Biochemist: The target is a gamma-glutamylcyclotransferase AIG2-like domain-containing protein from an unclassified Synechococcus, possibly just one domain of it: MQSLDRLFVYGTLKANGSAHDLIRGAEREADGLVENAEVIEVRGYPMLRSGSGTVPGEVYLIPEDRWSALDEWEDAPRAYQRRKRRLMDGREVWVYEAP

The starting binder is a nanobody: EVQLVESGGGVVQPGRSLRLSCAASGFTISSYNMHWVRQAPGKGLEWIGWIETDGDTNYNPSLKSLVTISRDDSTNTLYLQMNSLRAEDTAIYYCARSKGVINAYTIGYWGKGTLVTVSS

Which site are we looking at?

Structural biologist: A surface of target strands, including E38 to E41, Y45, P46 and G53 to P56, with loops carrying residues such as Y10, G11, K14, N16 and D31. Numbering is sequential along each chain, with no antibody scheme. All structures and binding effects here are computed, not measured.

Biochemist: What do H35I in the binder's CDR1 and I107T in CDR3 do?

Structural biologist: They are predicted to impair binding, so the starting design stays as the reference, our best so far. Position 35 becomes hydrophobic and 107 more polar, but neither design can be placed reliably on the target, so contacts offer no explanation.

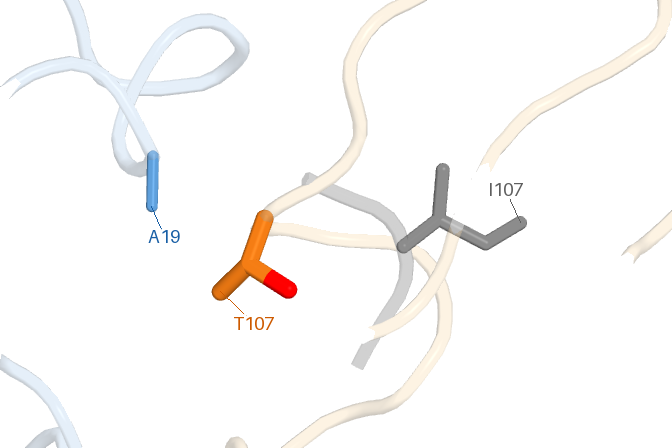
I107T near target A19, with the old binder laid onto the new pose, the old side chain gray, the new one orange and the target blue. In every panel, a dashed line is a polar contact in that particular model; the discussion ignores those that don't recur across predictions.

Biochemist: And N103I with Y105S, both in CDR3?

Structural biologist: The modelled interaction gets weaker. An amide becomes a branched hydrocarbon and an aromatic ring gives way to a small hydroxyl side chain, with the binding mode still uncertain.

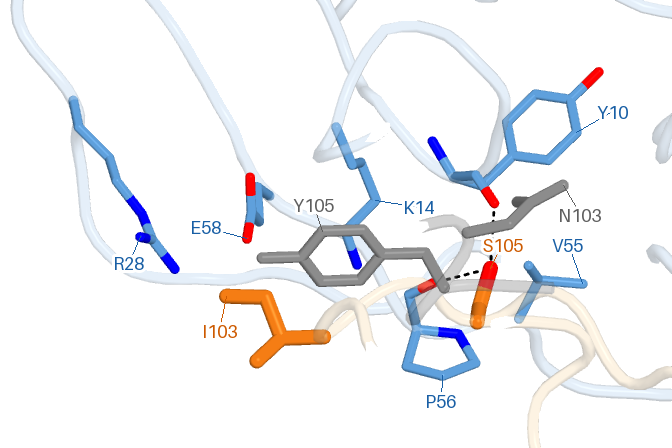
Y105S and N103I near target Y10, K14, V55 and P56, with the old binder overlaid on the new pose.

Biochemist: What about N103F and T106V in that loop?

Structural biologist: This pair is predicted to be harmful. Both changes make CDR3 greasier, but no trustworthy pose emerges, and the reference stands.

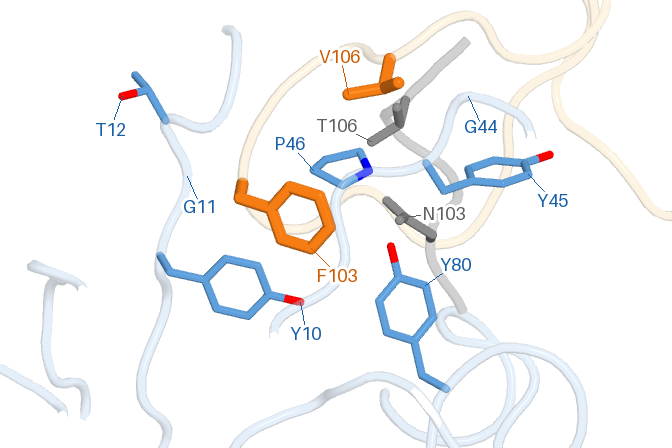
T106V and N103F near target Y10, G11, Y45 and P46, with the old binder overlaid on the new pose.

Biochemist: Suppose two CDR3 glycines change, G100S and G108K.

Structural biologist: The modelled interface improves greatly, and this variant becomes the reference. The binder now has a defined pose, in which K108 forms a salt bridge with target E38, while S100 makes no consistent contact. The charge pair is a plausible cause, though replacing glycines may also stiffen the loop, and the two changes aren't separated.

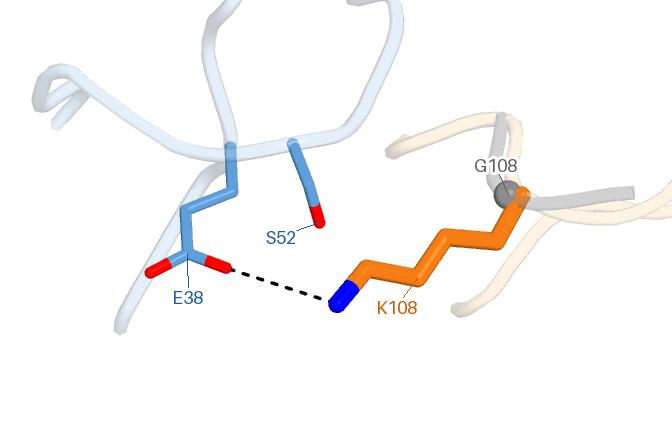
G108K with target E38 and S52.

Biochemist: From there, what happens with H35Y and K108N?

Structural biologist: The modelled interaction gets much weaker. In the reference, H35 grazes target P56 and K108 pairs with target E38, whereas the variant has no dependable placement. Neutral asparagine cannot form that salt bridge, which fits a role for the charge, but the bulkier tyrosine could also contribute.

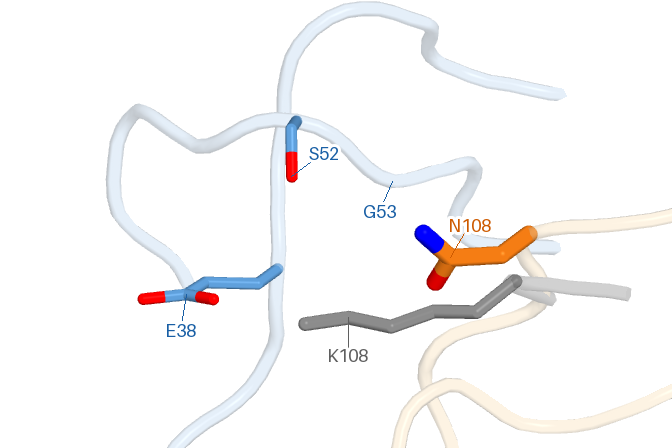
K108N with target E38, S52 and G53.

Biochemist: How does Y59L in CDR2 fare alongside I107V?

Structural biologist: It is predicted to impair binding severely, and the pose becomes uncertain. Y59 only brushes target D31, but I107 rests against target T54 and P56 and shares a backbone-to-backbone hydrogen bond with T54. Valine, a carbon shorter, may support that pairing less well, although Y59L cannot be cleared.

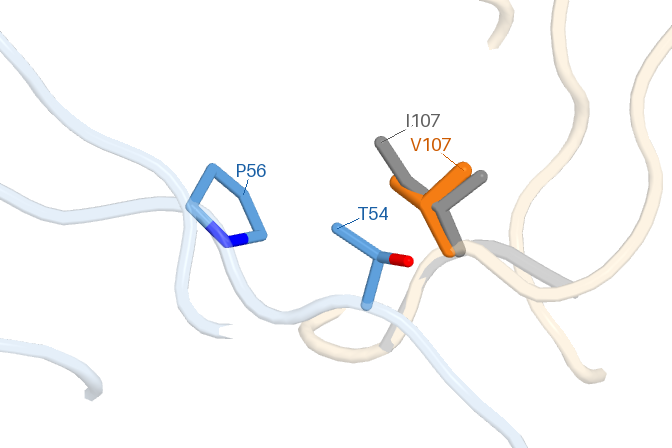
I107V with target T54 and P56.

Biochemist: And Y59F together with K99D in CDR3?

Structural biologist: These are predicted to be helpful, and both are carried forward. F59 loses the hydroxyl but still just brushes target D31, and position 99 has no lasting target contact with either charge. The contacts don't explain the gain.

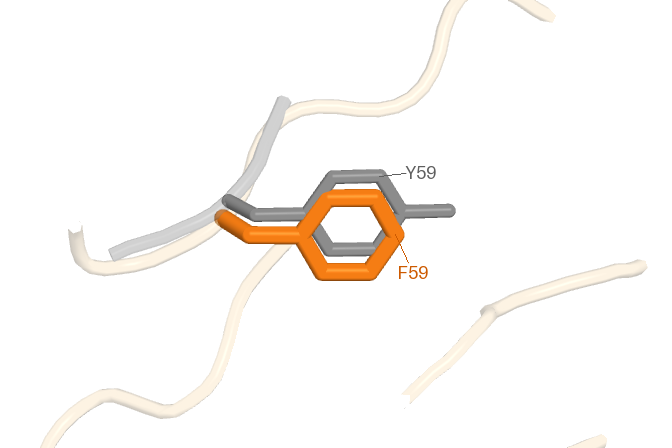
Y59F, with no target residue near enough to be drawn.

Biochemist: What comes of W50Y in CDR2 with Y105S?

Structural biologist: The modelled interaction gets stronger, giving a new reference. W50 has no regular partner, while Y50 lightly touches target K14. S105 sits against target P56 as tyrosine does, so that contact needs no ring. Neither change can take sole credit. Y105S also appears in an earlier, unfavorable pair, so its companion change or the background may matter.

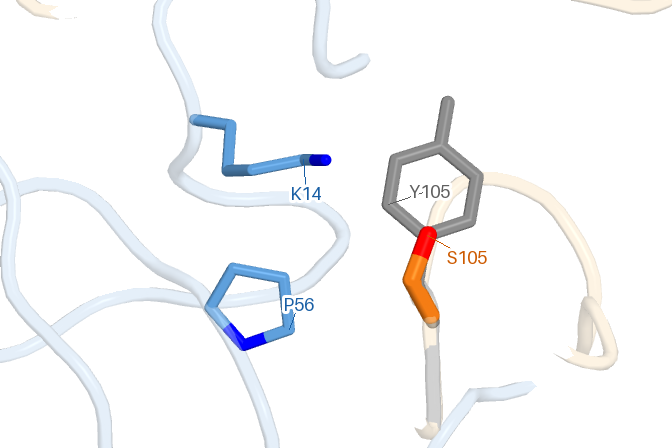
Y105S with target K14 and P56.

Biochemist: What if N103S is combined with S105A?

Structural biologist: The modelled interface deteriorates sharply. N103 lies against target G11 and hydrogen-bonds to its backbone and to target N16, with a further backbone hydrogen bond to target K14. Serine keeps only the K14 bond, perhaps for lack of reach. A105 still meets target P56. Binder V37 and L45 gain contact with target L33, but binder V101 loses target P46.

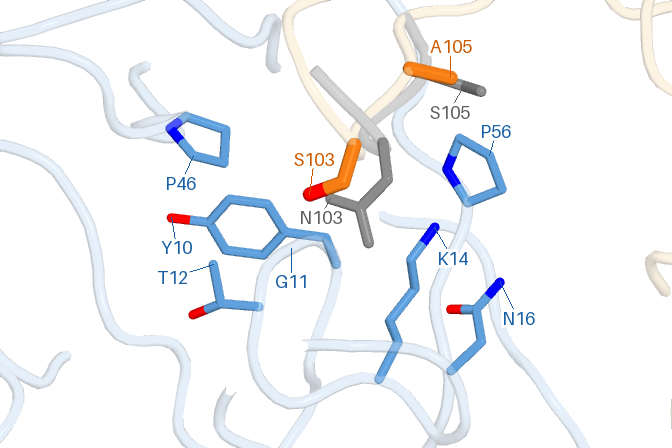
N103S and S105A with target G11, K14, N16 and P56.

Biochemist: And N103T with S105G?

Structural biologist: That is predicted to be very harmful. T103 loses the asparagine's hydrogen bonds and merely skims target Y10 and V39. G105, lacking a side chain, makes only glancing contacts around target P56. Binder V101 also leaves target V39, I40 and E41, suggesting that the disturbance spreads along the loop.

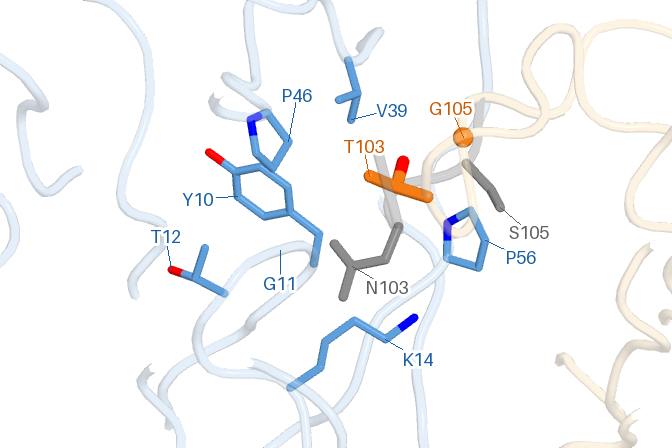
N103T and S105G with target Y10, G11, K14, V39 and P56.

Biochemist: How about F59M and N103D?

Structural biologist: The modelled interaction gets far weaker, and no reliable pose remains. F59 has only its faint contact with target D31 to lose. Aspartate resembles asparagine in shape, but its charged side chain cannot donate a hydrogen bond. That may spoil the fit at target G11 and N16, though the methionine's share is unknown.

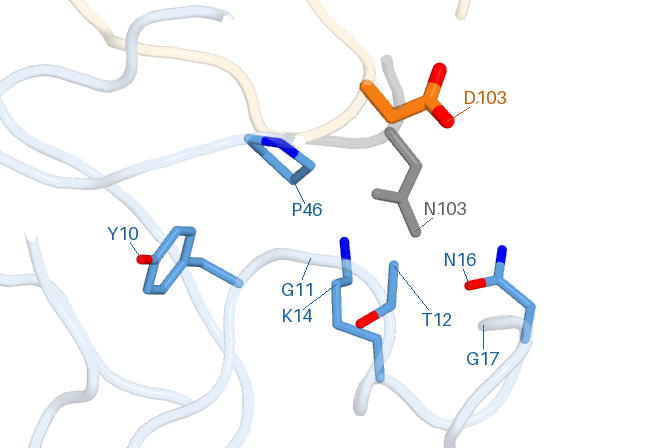
N103D with target G11, K14 and N16.

Biochemist: What does N103T do when paired with S105F?

Structural biologist: The pair is predicted to impair binding, so the reference holds. T103 keeps the backbone bond to target K14 but loses G11 and N16, while F105 presses against target P56. The setback is smaller than with N103T and S105G, so in this threonine background phenylalanine does better than glycine, possibly by preserving that packing.

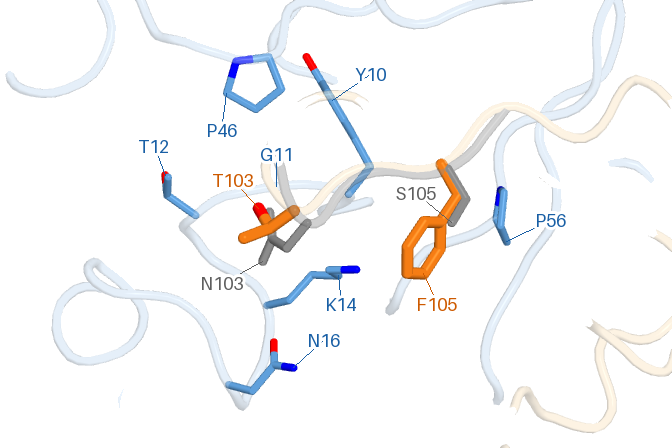
N103T and S105F with target G11, K14, N16 and P56.

Biochemist: Elsewhere in CDR3, what about V101K and I102L?

Structural biologist: The modelled interface deteriorates badly. V101 nestles against target V39, I40, E41 and P46, and I102 against target E41, G44 and Y45. Neither replacement holds a stable contact. Binder N103 shifts from target G11 and K14 to the backbone of V39, which binder S105 now touches too. Lysine probably suits this largely nonpolar patch poorly, and leucine's different branching may matter as well.

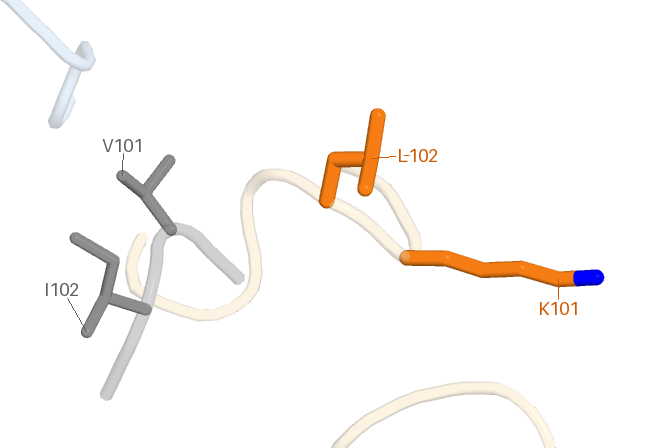
V101K and I102L, with the old binder overlaid on the new pose and no target residue near enough to be drawn.

Biochemist: And Y50K with S105V?

Structural biologist: Together they are predicted to be strongly harmful. Where tyrosine lightly touches target K14, lysine brings a like charge close, so repulsion is a likely contributor. V105 retains the contact with target P56, but binder V101 loses target P46, and binder N103 loses its hydrogen bond to target N16.

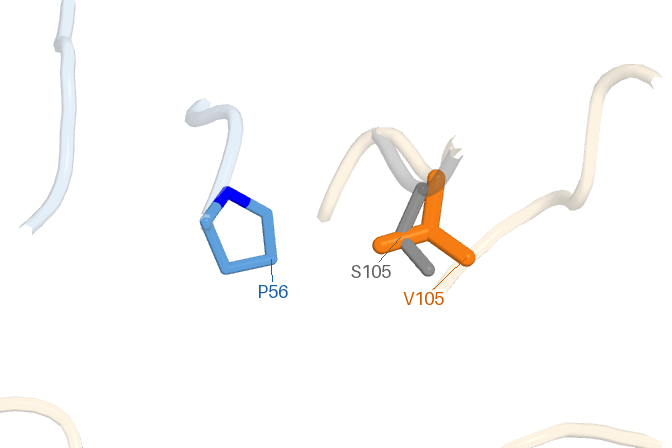
S105V with target P56.

Biochemist: What follows from Y50H and N103I?

Structural biologist: The modelled interaction gets much weaker. H50 gives up the light touch on target K14. I103, whose side chain cannot hydrogen-bond, leaves the target's G11 loop and leans on E41. Binder V101 loses target V39, I40 and E41, and a new contact between binder T106 and target V55 apparently doesn't compensate.

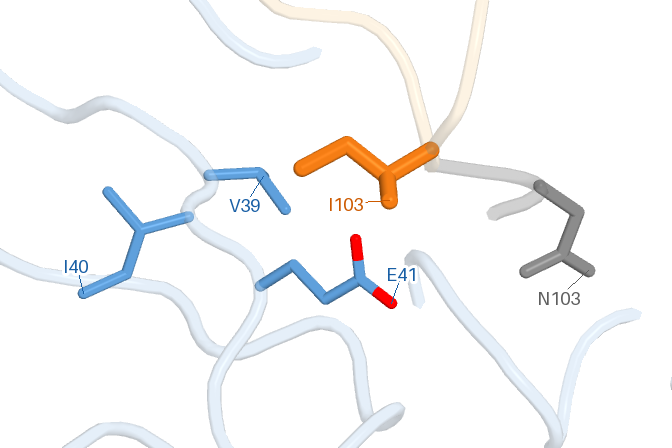
N103I near target V39, I40 and E41, with the old binder overlaid on the new pose.

Biochemist: How do V101W and I102G turn out?

Structural biologist: They are predicted to impair binding. W101 covers target E41, G44, Y45 and P46, taking over the isoleucine's partners but abandoning V39 and I40, while G102 holds no contact. One large ring seems only a partial substitute for two branched side chains.

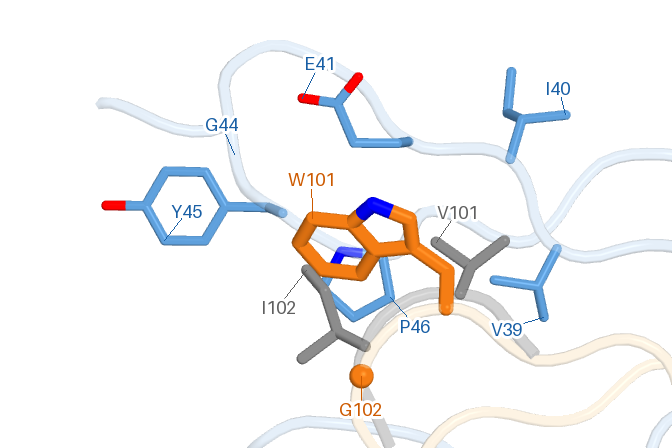
V101W and I102G with target V39, I40, E41, G44, Y45 and P46.

Biochemist: And V101Q with A104Y?

Structural biologist: The modelled interface deteriorates steeply. A104 tucks against target Y10, V39 and P46, sharing the latter two with binder V101, but neither Q101 nor Y104 keeps a consistent contact. Tyrosine may be too large here, and glutamine too polar. Binder I102 loses target E41 and Y45, and binder N103 its bond to target G11, although binder K108 gains a hydrogen bond to target S52.

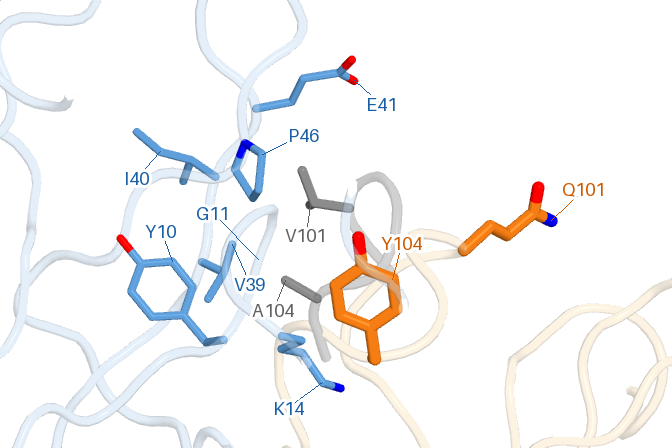
A104Y and V101Q with target Y10, V39, I40, E41 and P46.

Biochemist: Which design comes out best overall?

Structural biologist: The reference carrying W50Y, Y59F, K99D, G100S, Y105S and G108K. Its modelled interaction is far stronger than the starting design's, and its interface is predicted with confidence. Its sequence is: EVQLVESGGGVVQPGRSLRLSCAASGFTISSYNMHWVRQAPGKGLEWIGYIETDGDTNFNPSLKSLVTISRDDSTNTLYLQMNSLRAEDTAIYYCARSDSVINASTIKYWGKGTLVTVSS

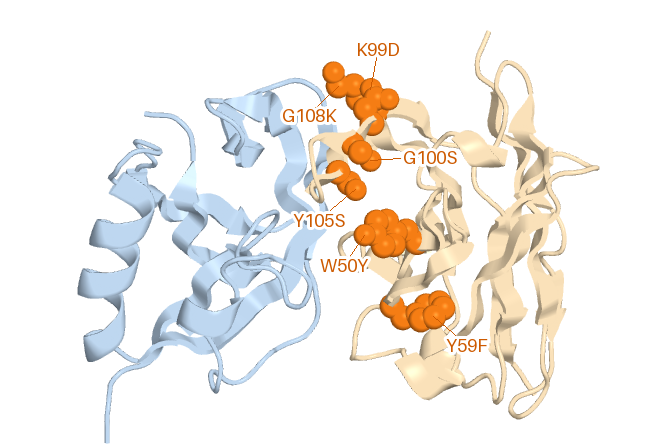
The whole final complex, with the target pale blue, the binder pale orange and side chains that differ from the start as orange spheres.

Biochemist: So what does this target want from a binder?

Structural biologist: The predictions favor an interface led by CDR3. Branched hydrophobic V101 and I102 cover the target patch around V39 and Y45, with a small A104 alongside. N103 offers a neutral amide to the target's G11 to N16 loop. Position 105 meets target P56, with serine in the best design. T106 hydrogen-bonds to the backbone of target V39, I107 pairs with target T54, and positive K108 faces target E38. The framework adds W47 against target D31, L33 and P56, N60 and P61 at target D31, L45 at target M88 and W110 at target T54.

The predictions disfavor replacing N103, putting long polar residues at 101 or bulk at 104, using glycine at 102 or 105, shortening I107, neutralizing K108, or placing a positive charge at 50 beside target K14. Because every variant carries two changes, these single-position preferences remain inferences.